The site on this bacterial DUF1643 domain-containing protein posed a mixed chemical problem: nonpolar side chains lay among lysines, an arginine and loops of exposed backbone, so a binder had to cover greasy surface without stranding polar groups. All structures and binding effects described here were predicted by computation, not measured.

Target sequence: MKQTFKHRPGLHIEAEFSKENSPVFRYRLSATKTGASNNPKSVCAIMQNPSYACVEFADKSVQVLERVVFEKPYPEFEGVERLIIVNQFAFIQTNDFAGRNDQVGRNNDAAIESALSEAEIILLAWGKDNGFSDRKETIERMIEKQKDKVLLQLAGIHHELFMTALLKNIAPNKAISLGRQKAPLVPRSGFCRR

Starting 85-residue minibinder: MREVKVQIIPSEDGNSMTQYYDDGTSETFAIIDVELKKDEENEYLTIALMNDYGEIKEVTFIRPKDGSLFLREENGDIYYAKIED

Folding the sequences together gives this model.
């Protein structure tokens, strides 16, 4: 059973799928702030391949990107009104992705080129070791054709922001052991009796 | 495979978390986002973790008023947690 997530509030979602009755490719998913200008400042995020996110619901990766781009105080995303998600491979698969050439999708390179042209910011979000070097090389050549774009890579957050949150709750560099059995309940005021 | 220990490692190049599993292996994730929330009963620290292949999951530390600590894994399972000395 797949876990479903909601898109972040205040976003209008559009998606482009392959046209068969049960689509096997997602070429693009975009999230635009409601009330955005007619020419919204945009981020193009490039991921490995899509999971199950669509217009109606997100997956975890899409939801996290929406939060990072729209809801966090990162200066890199100041004024951004639209997130466009494209992928190295358009083939929809949640687990054990193999990255075969037939999983790219016939319209995928065109979708990537369109998204790169529309965005002021290009965000690489495919991880450092996914191993699909032929697709990375192809997409990097597409990026090289672009002018006046900011190129970013999704990475660990900076120490100052994270350490402040951690110091309130969890000491840095300390290991945290987990109990061997599930905790069936988190303590709540007066309700959990069994 | 289940996490039995986690360690958060600060770095000038970005913060990471290493999860140690019950088979003796480990995996290191970039911490790409954190979110601190609280309600009347608990504080919640949700941490977004990205592996080396760009796959993202979230885990949540939960701290009730009594000072205990729990970790909720991506699948929703909740475990008692203890910061080691």
């Amino acid at each position: 059973m797949k876990q479903t997530f909601k898109h972040r509030p205040g976003l209008h979602i559009e998606a482009e799928f392959s046209k068969e009755n049960s689509p096997v490719f997602r070429y693009r998913l975009s999230a635009t702030k409601t009330g955005a200008s007619n020419n919204p400042k945009s981020v193009c995020a490039i991921m490995q391949n899509p999971s199950y996110a669509c217009v109606e619901f997100a997956d975890k990766s899409v939801q996290v990107l929406e939060r990072v781009v729209f809801e966090k105080p990162y200066p890199e995303f100041e004024g951004v009104e639209r997130l466009i998600i494209v992928n190295q491979f358009a083939f929809i698969q949640t687990n054990d992705f193999a990255g075969r050439n037939d999983q790219v999708g016939r319209n995928n390179d065109a979708a990537i080129e369109s998204a790169l042209s529309e965005a002021e910011i290009i965000l690489l979000a495919w991880g450092k070791d996914n191993g699909f070097s032929d697709r990375k090389e192809t997409i990097e050549r597409m990026i090289e054709k672009q002018k006046d774009k900011v190129l970013l890579q999704l990475a660990g957050i900076h120490h100052e922001l994270f350490m402040t949150a951690l110091l309130k709750n969890i000491a840095p560099n300390k290991a945290i052991s987990l109990g061997r059995q599930k905790a069936p309940l988190v303590p709540r005021s007066g309700f959990c009796r069994r | 495979m289940r996490e039995v220990k986690v360690q958060i490692i600060p770095s000038e190049d970005g913060n990471s978390m290493t999860q140690y599993y019950d088979d003796g292996t480990s995996e290191t994730f970039a911490i790409i986002d954190v979110e601190l929330k609280k309600d009347e009963e608990n504080e919640y620290l949700t941490i977004a973790l990205m592996n080396d292949y760009g796959e993202i999951k979230e885990v949540t530390f939960i701290r009730p008023k009594d000072g205990s600590l729990f970790l909720r894994e991506e699948n929703g399972d909740i475990y008692y947690a203890k910061i080691e000395d």

Each step changed the best binder so far, the incumbent, and was compared with it.

## Step 1

Changing leucine 45 to tyrosine, methionine 50 to leucine and arginine 72 to glutamine was expected to weaken binding. Position 45 moved from target Ile170 to Ala165 and Leu166, position 50 stayed against target Leu154, and position 72 had no lasting contact either way. No single cause could be assigned.

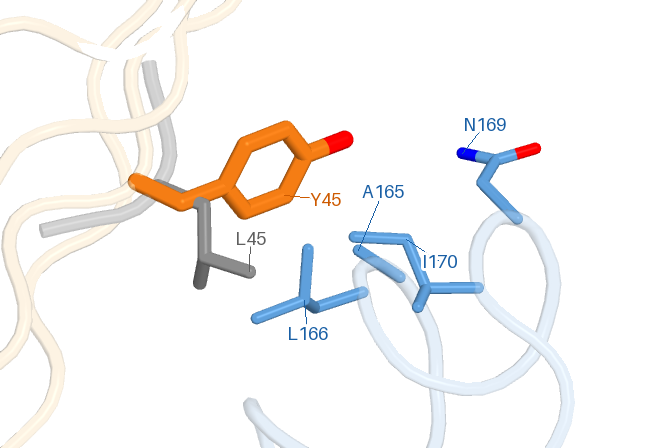
Leucine 45 (gray) to tyrosine (orange), with target Ala165, Leu166 and Ile170 (blue). Only one of the repeated predictions is pictured each time, with dashes for its possible hydrogen bonds; only those that persist from model to model count as bonds in the text.

## Step 2

Alanine 48 to tyrosine, arginine 63 to asparagine and phenylalanine 70 to tryptophan were evaluated together, and the prediction was strongly unfavorable. Tyr48 kept target Val64 and reached Arg67, Asn63 lost a hydrogen bond to target Asn169, and Trp70 left target Ala183 and Val186 for Lys182.

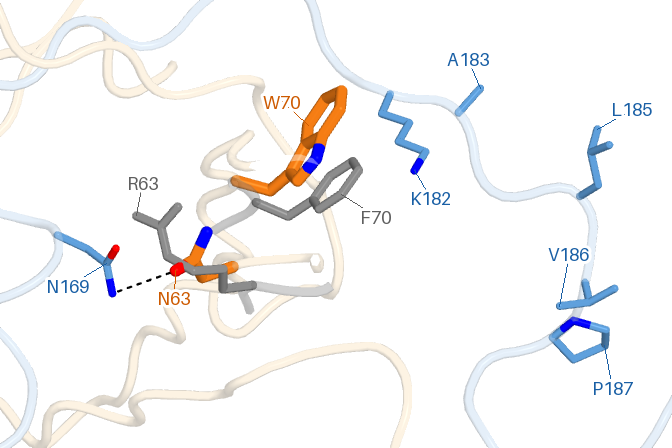
Phenylalanine 70 to tryptophan and arginine 63 to asparagine, with target Asn169, Lys182 and Val186.

## Step 3

Valine 4 to glycine with tyrosine 53 to phenylalanine was predicted to be roughly neutral relative to the incumbent, which was retained. Backbone pairing with target Leu178 passed along the binder's first strand from position 4 to Val6. Phe53 still lay against target Asp129 and Asn130.

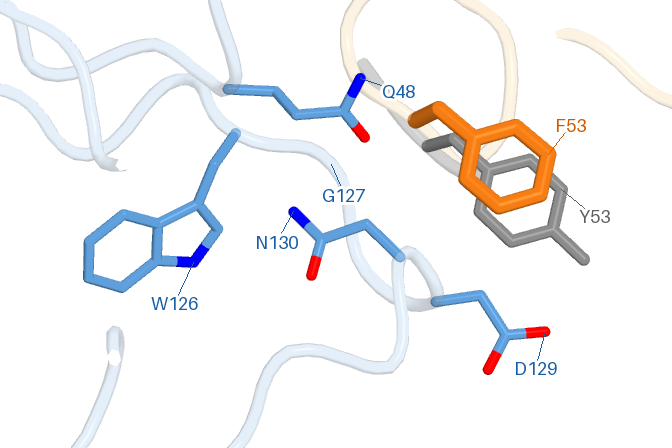
Tyrosine 53 to phenylalanine, with target Asp129 and Asn130.

## Step 4

Tyrosine 53 to phenylalanine, proline 64 to arginine and tyrosine 80 to asparagine were flagged for a predicted affinity gain and carried forward. The pose shifted: Phe53 kept target Asn130, position 64 released target Pro187, and position 80 released target Gly179 and Ala183. These losses did not explain the gain, but suggested that those contacts with the target's C-terminal stretch were dispensable.

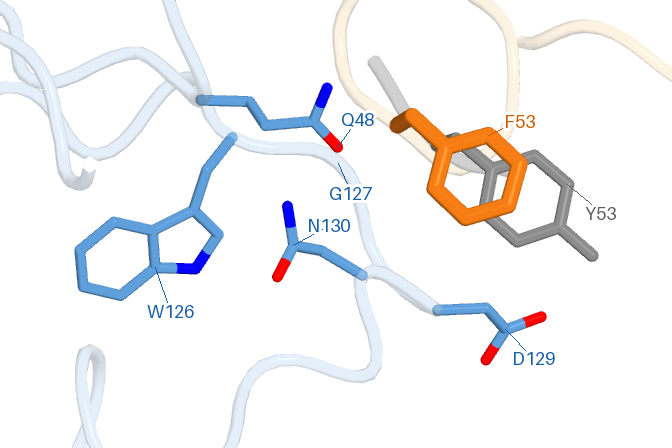
Tyrosine 53 to phenylalanine, with target Trp126, Asp129 and Asn130.

## Step 5

What asparagine 51 to tyrosine and asparagine 75 to aspartate did was boost predicted binding, and both were kept. Before and after, they only grazed target Gly127 and Gln3, respectively, so their contacts left the improvement unexplained.

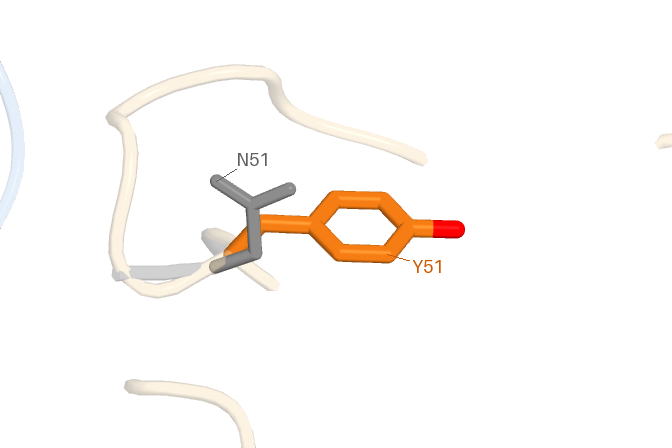
Asparagine 51 to tyrosine, with no target residue near enough to draw.

## Step 6

Changing glutamate 12 to histidine, alanine 48 to tryptophan and glutamate 55 to asparagine was expected to weaken binding greatly. No reliable complex emerged. Both glutamates had been peripheral, whereas Ala48 had rested on target Val64. As in step 2, a large ring may have crowded that helix, although neither step isolated it.

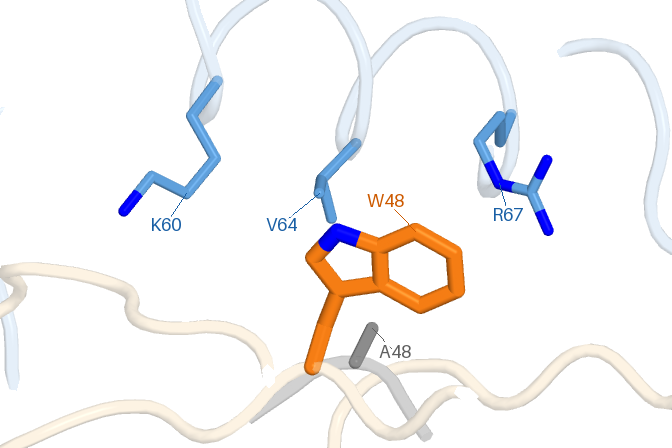
Alanine 48 to tryptophan, with target Lys60, Val64 and Arg67.

## Step 7

Valine 4 to glycine was evaluated alone, and the computed call was unfavorable. Val4 had no persistent contact, yet the binder shifted. Its first strand paired with target Ile176 and Leu178, while its Asn15 and Ile31 lost backbone bonds to target Ile157. Glycine's flexibility may have allowed a poorer arrangement.

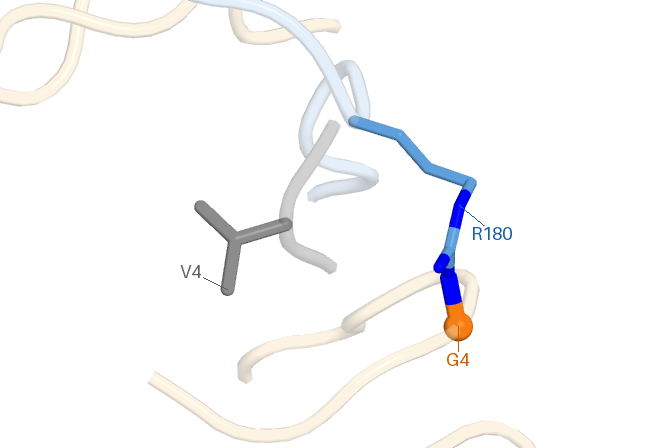
Valine 4 to glycine near target Arg180, with the old binder overlaid on the new pose.

## Step 8

Valine 4 to glycine with isoleucine 8 to leucine was predicted to be detrimental relative to the incumbent. Position 8 left target Met163 for Ile176 and Leu178. The binder again shifted and lost its bonds to target Ile157, which the glycine alone had sufficed to cause.

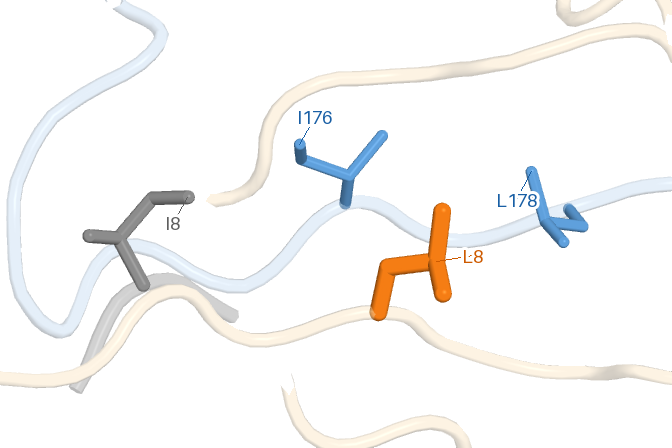
Isoleucine 8 to leucine near target Ile176 and Leu178, with the old binder overlaid on the new pose.

## Step 9

Valine 4 to glycine, valine 34 to serine and isoleucine 78 to valine were flagged for a predicted affinity loss. The Ser34 backbone bonded to target Lys72 and Val78 met target Phe191, but these apparently did not offset another shift that broke the pairing with target Ile157.

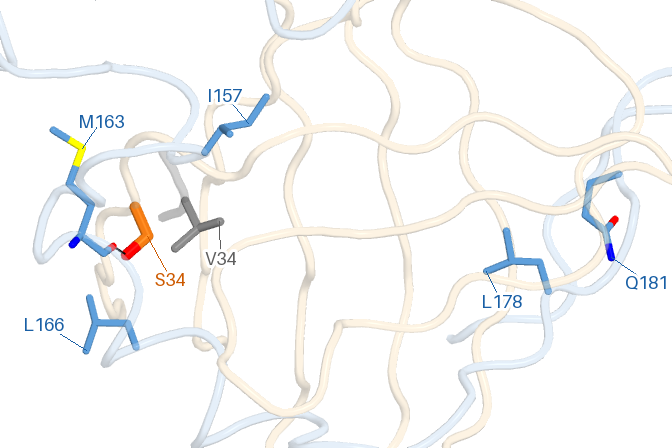
Valine 34 to serine, with target Ile157, Met163 and Leu166.

## Step 10

What isoleucine 31 to arginine and leucine 69 to methionine did was sharply reduce predicted binding. The binder could not be placed with confidence. Ile31 had met target Ile157 through both packing and backbone pairing, and Leu69 had touched target Ile170. A charge at the nonpolar Ile157 contact was a plausible but unproven cause.

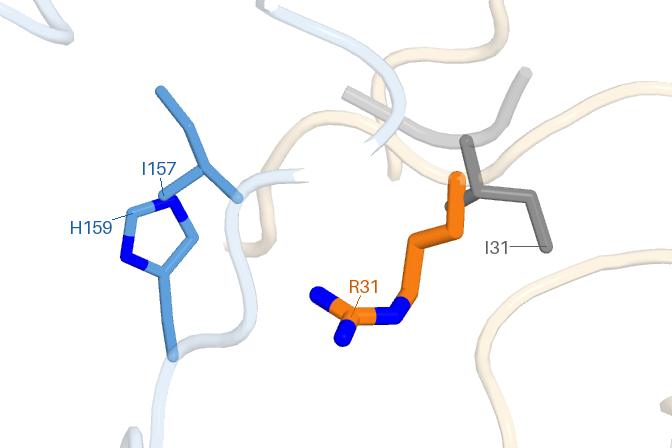
Isoleucine 31 to arginine, with target Ile157 and His159.

## Step 11

Changing aspartate 13 to valine and isoleucine 56 to leucine was expected to weaken binding substantially. Position 13 still skimmed the target near His158, and position 56 still met target Ser61 and Val64. These contacts did not explain the loss, although binder Glu58 slipped off target Val64 and binder Arg63 lost its bond to target Asn169.

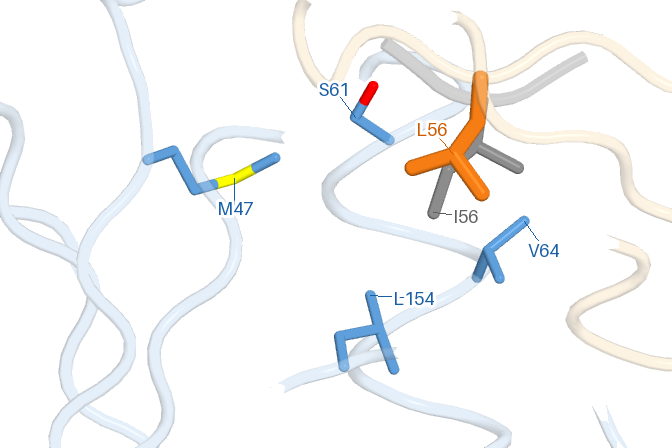
Isoleucine 56 to leucine, with target Ser61 and Val64.

## Step 12

Glutamate 74 to aspartate was evaluated, and the prediction was neutral, so the incumbent stood. The shorter loop residue gave up a backbone bond to target Gln3 and packing against Lys60, suggesting that both contributed little.

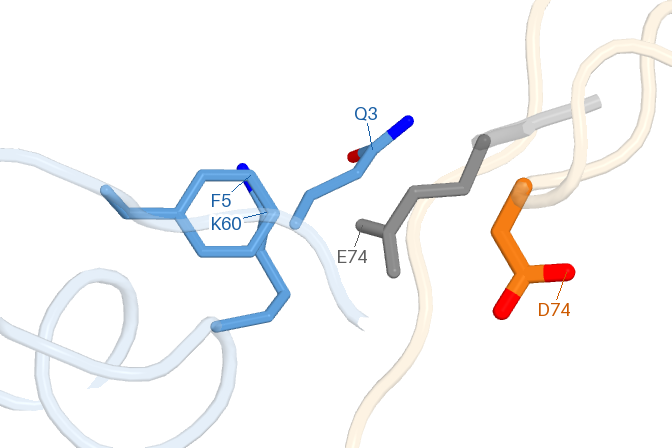
Glutamate 74 to aspartate, with target Gln3, Phe5 and Lys60.

## Step 13

Asparagine 15 to aspartate was predicted to be beneficial relative to the incumbent and was adopted. This loop residue kept its backbone pairing with target Ile157 and now packed against it, while its other hydrogen bond moved from that residue to the backbone of target His159. A carboxylate accepts hydrogen bonds well from backbone amides, which may explain the gain.

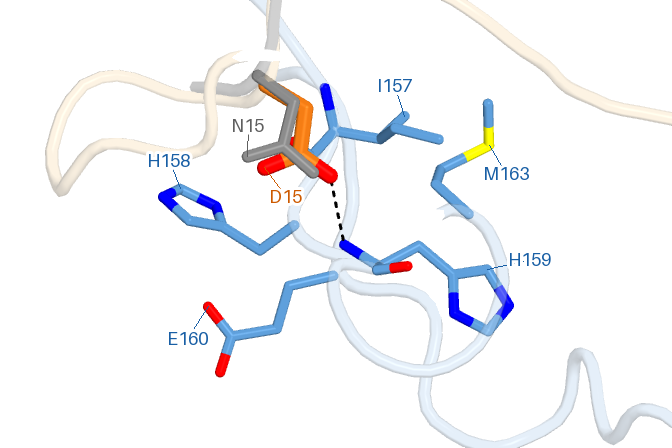
Asparagine 15 to aspartate, with target Ile157, His158 and His159.

## Step 14

Isoleucine 32 to leucine, aspartate 33 to asparagine and glutamate 74 to aspartate were flagged for a large predicted affinity loss. Leu32 kept target Leu154 but lost Pro184, and Asn33 traded salt bridges with target Arg67 and Lys72 for a hydrogen bond to Lys72. Asp74 withdrew from target Phe5 and Lys60, but its earlier neutrality pointed toward the two strand changes.

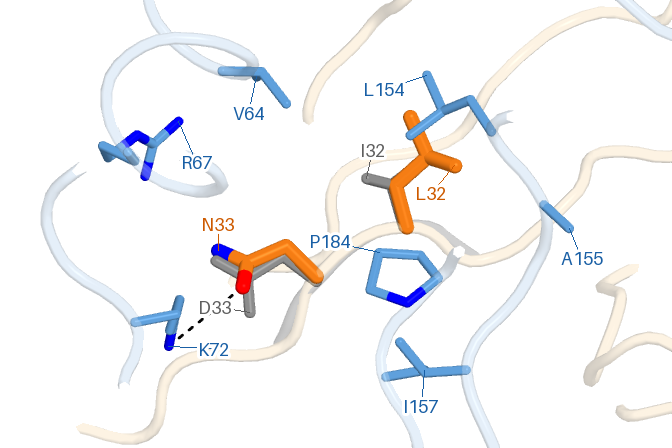
Isoleucine 32 to leucine and aspartate 33 to asparagine, with target Arg67, Lys72, Leu154 and Pro184.

## Step 15

What aspartate 33 to asparagine and glutamate 35 to aspartate did was markedly reduce predicted binding. Asn33 lost its salt bridges and lay against target Val68. Asp35 bridged target Arg67 as well as Lys72, so a nearby acid apparently could not substitute for one at position 33.

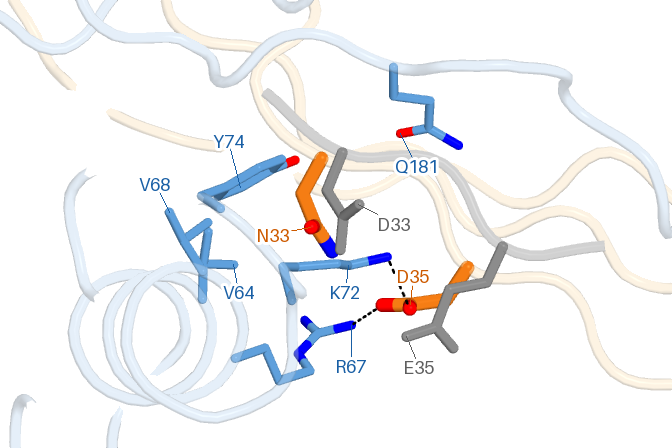
Aspartate 33 to asparagine and glutamate 35 to aspartate, with target Arg67, Val68 and Lys72.

## Step 16

Changing aspartate 33 to tyrosine was expected to weaken binding severely. Tyrosine packed against target Val64, Arg67, Val68 and Lys72 and hydrogen-bonded to Arg67, but the salt bridges were gone. This isolated change suggested that charge mattered more here than added surface.

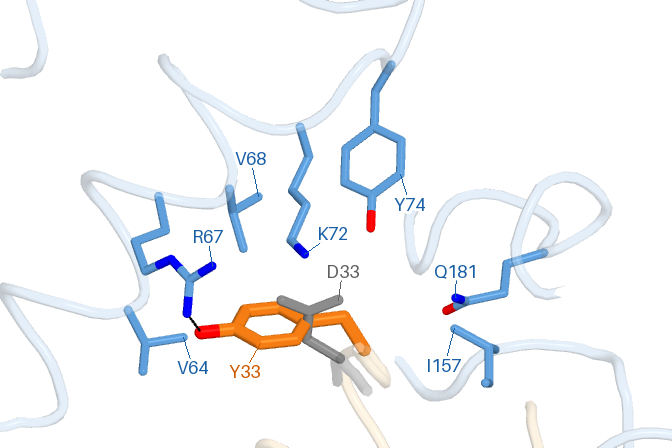
Aspartate 33 to tyrosine, with target Val64, Arg67, Val68 and Lys72.

## Step 17

Alanine 30 to glycine was evaluated, and the computed call was strongly unfavorable. Only a faint contact with target Ala155 and Gly156 disappeared, too little to explain the result. Glycine may have loosened the strand that presented binder Ile31 and Asp33.

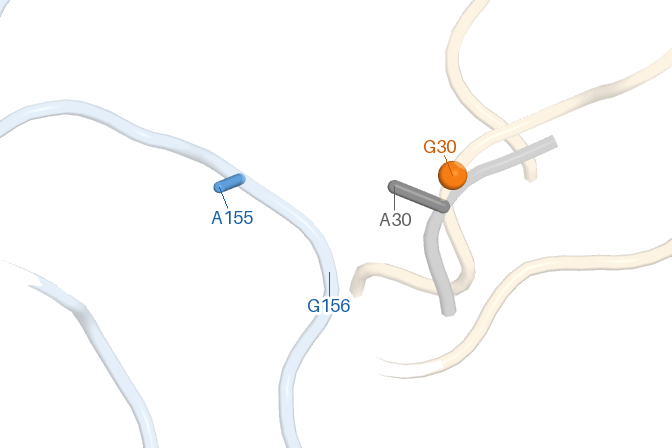
Alanine 30 to glycine, with target Ala155 and Gly156.

## The resulting design

The best design, from step 13, was predicted to bind far better than the start, with a confidently modelled interface. It carried Asp15, Tyr51, Phe53, Arg64, Asp75 and Asn80.

Final sequence: MREVKVQIIPSEDGDSMTQYYDDGTSETFAIIDVELKKDEENEYLTIALMYDFGEIKEVTFIRRKDGSLFLREEDGDIYNAKIED

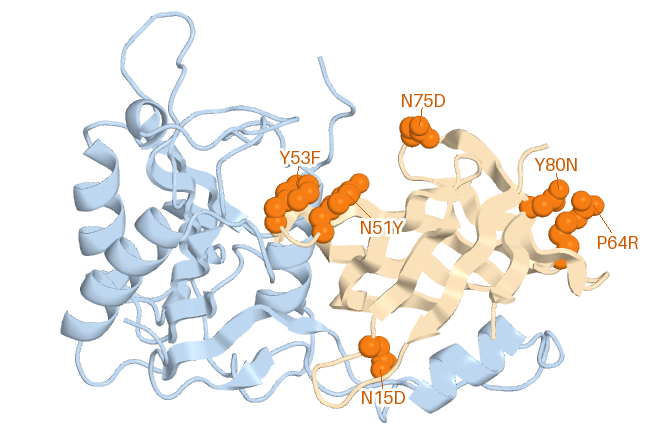
The final complex, with the target pale blue, the binder pale orange and changed side chains as orange spheres.

The predictions favored an aspartate at binder position 33, facing target Arg67 and Lys72, and another at 15, engaging the backbone of the target loop from Ile157 to His159. They also favored keeping binder positions 15 and 31 paired with target Ile157. Less directly tested were the supporting contacts: binder Ile32 and Met50 covered target Leu154, binder Ala48 and Ile56 covered target Val64, binder Ile8, Leu45 and Ile47 surrounded target Met163, and binder Glu58 bridged target Lys60 and Arg67.

The predictions disfavored removing the charge at binder position 33 and placing glycine at 30 or, in the later pose, at 4. On the weaker evidence of combined changes, they also favored keeping position 48 small and position 31 nonpolar.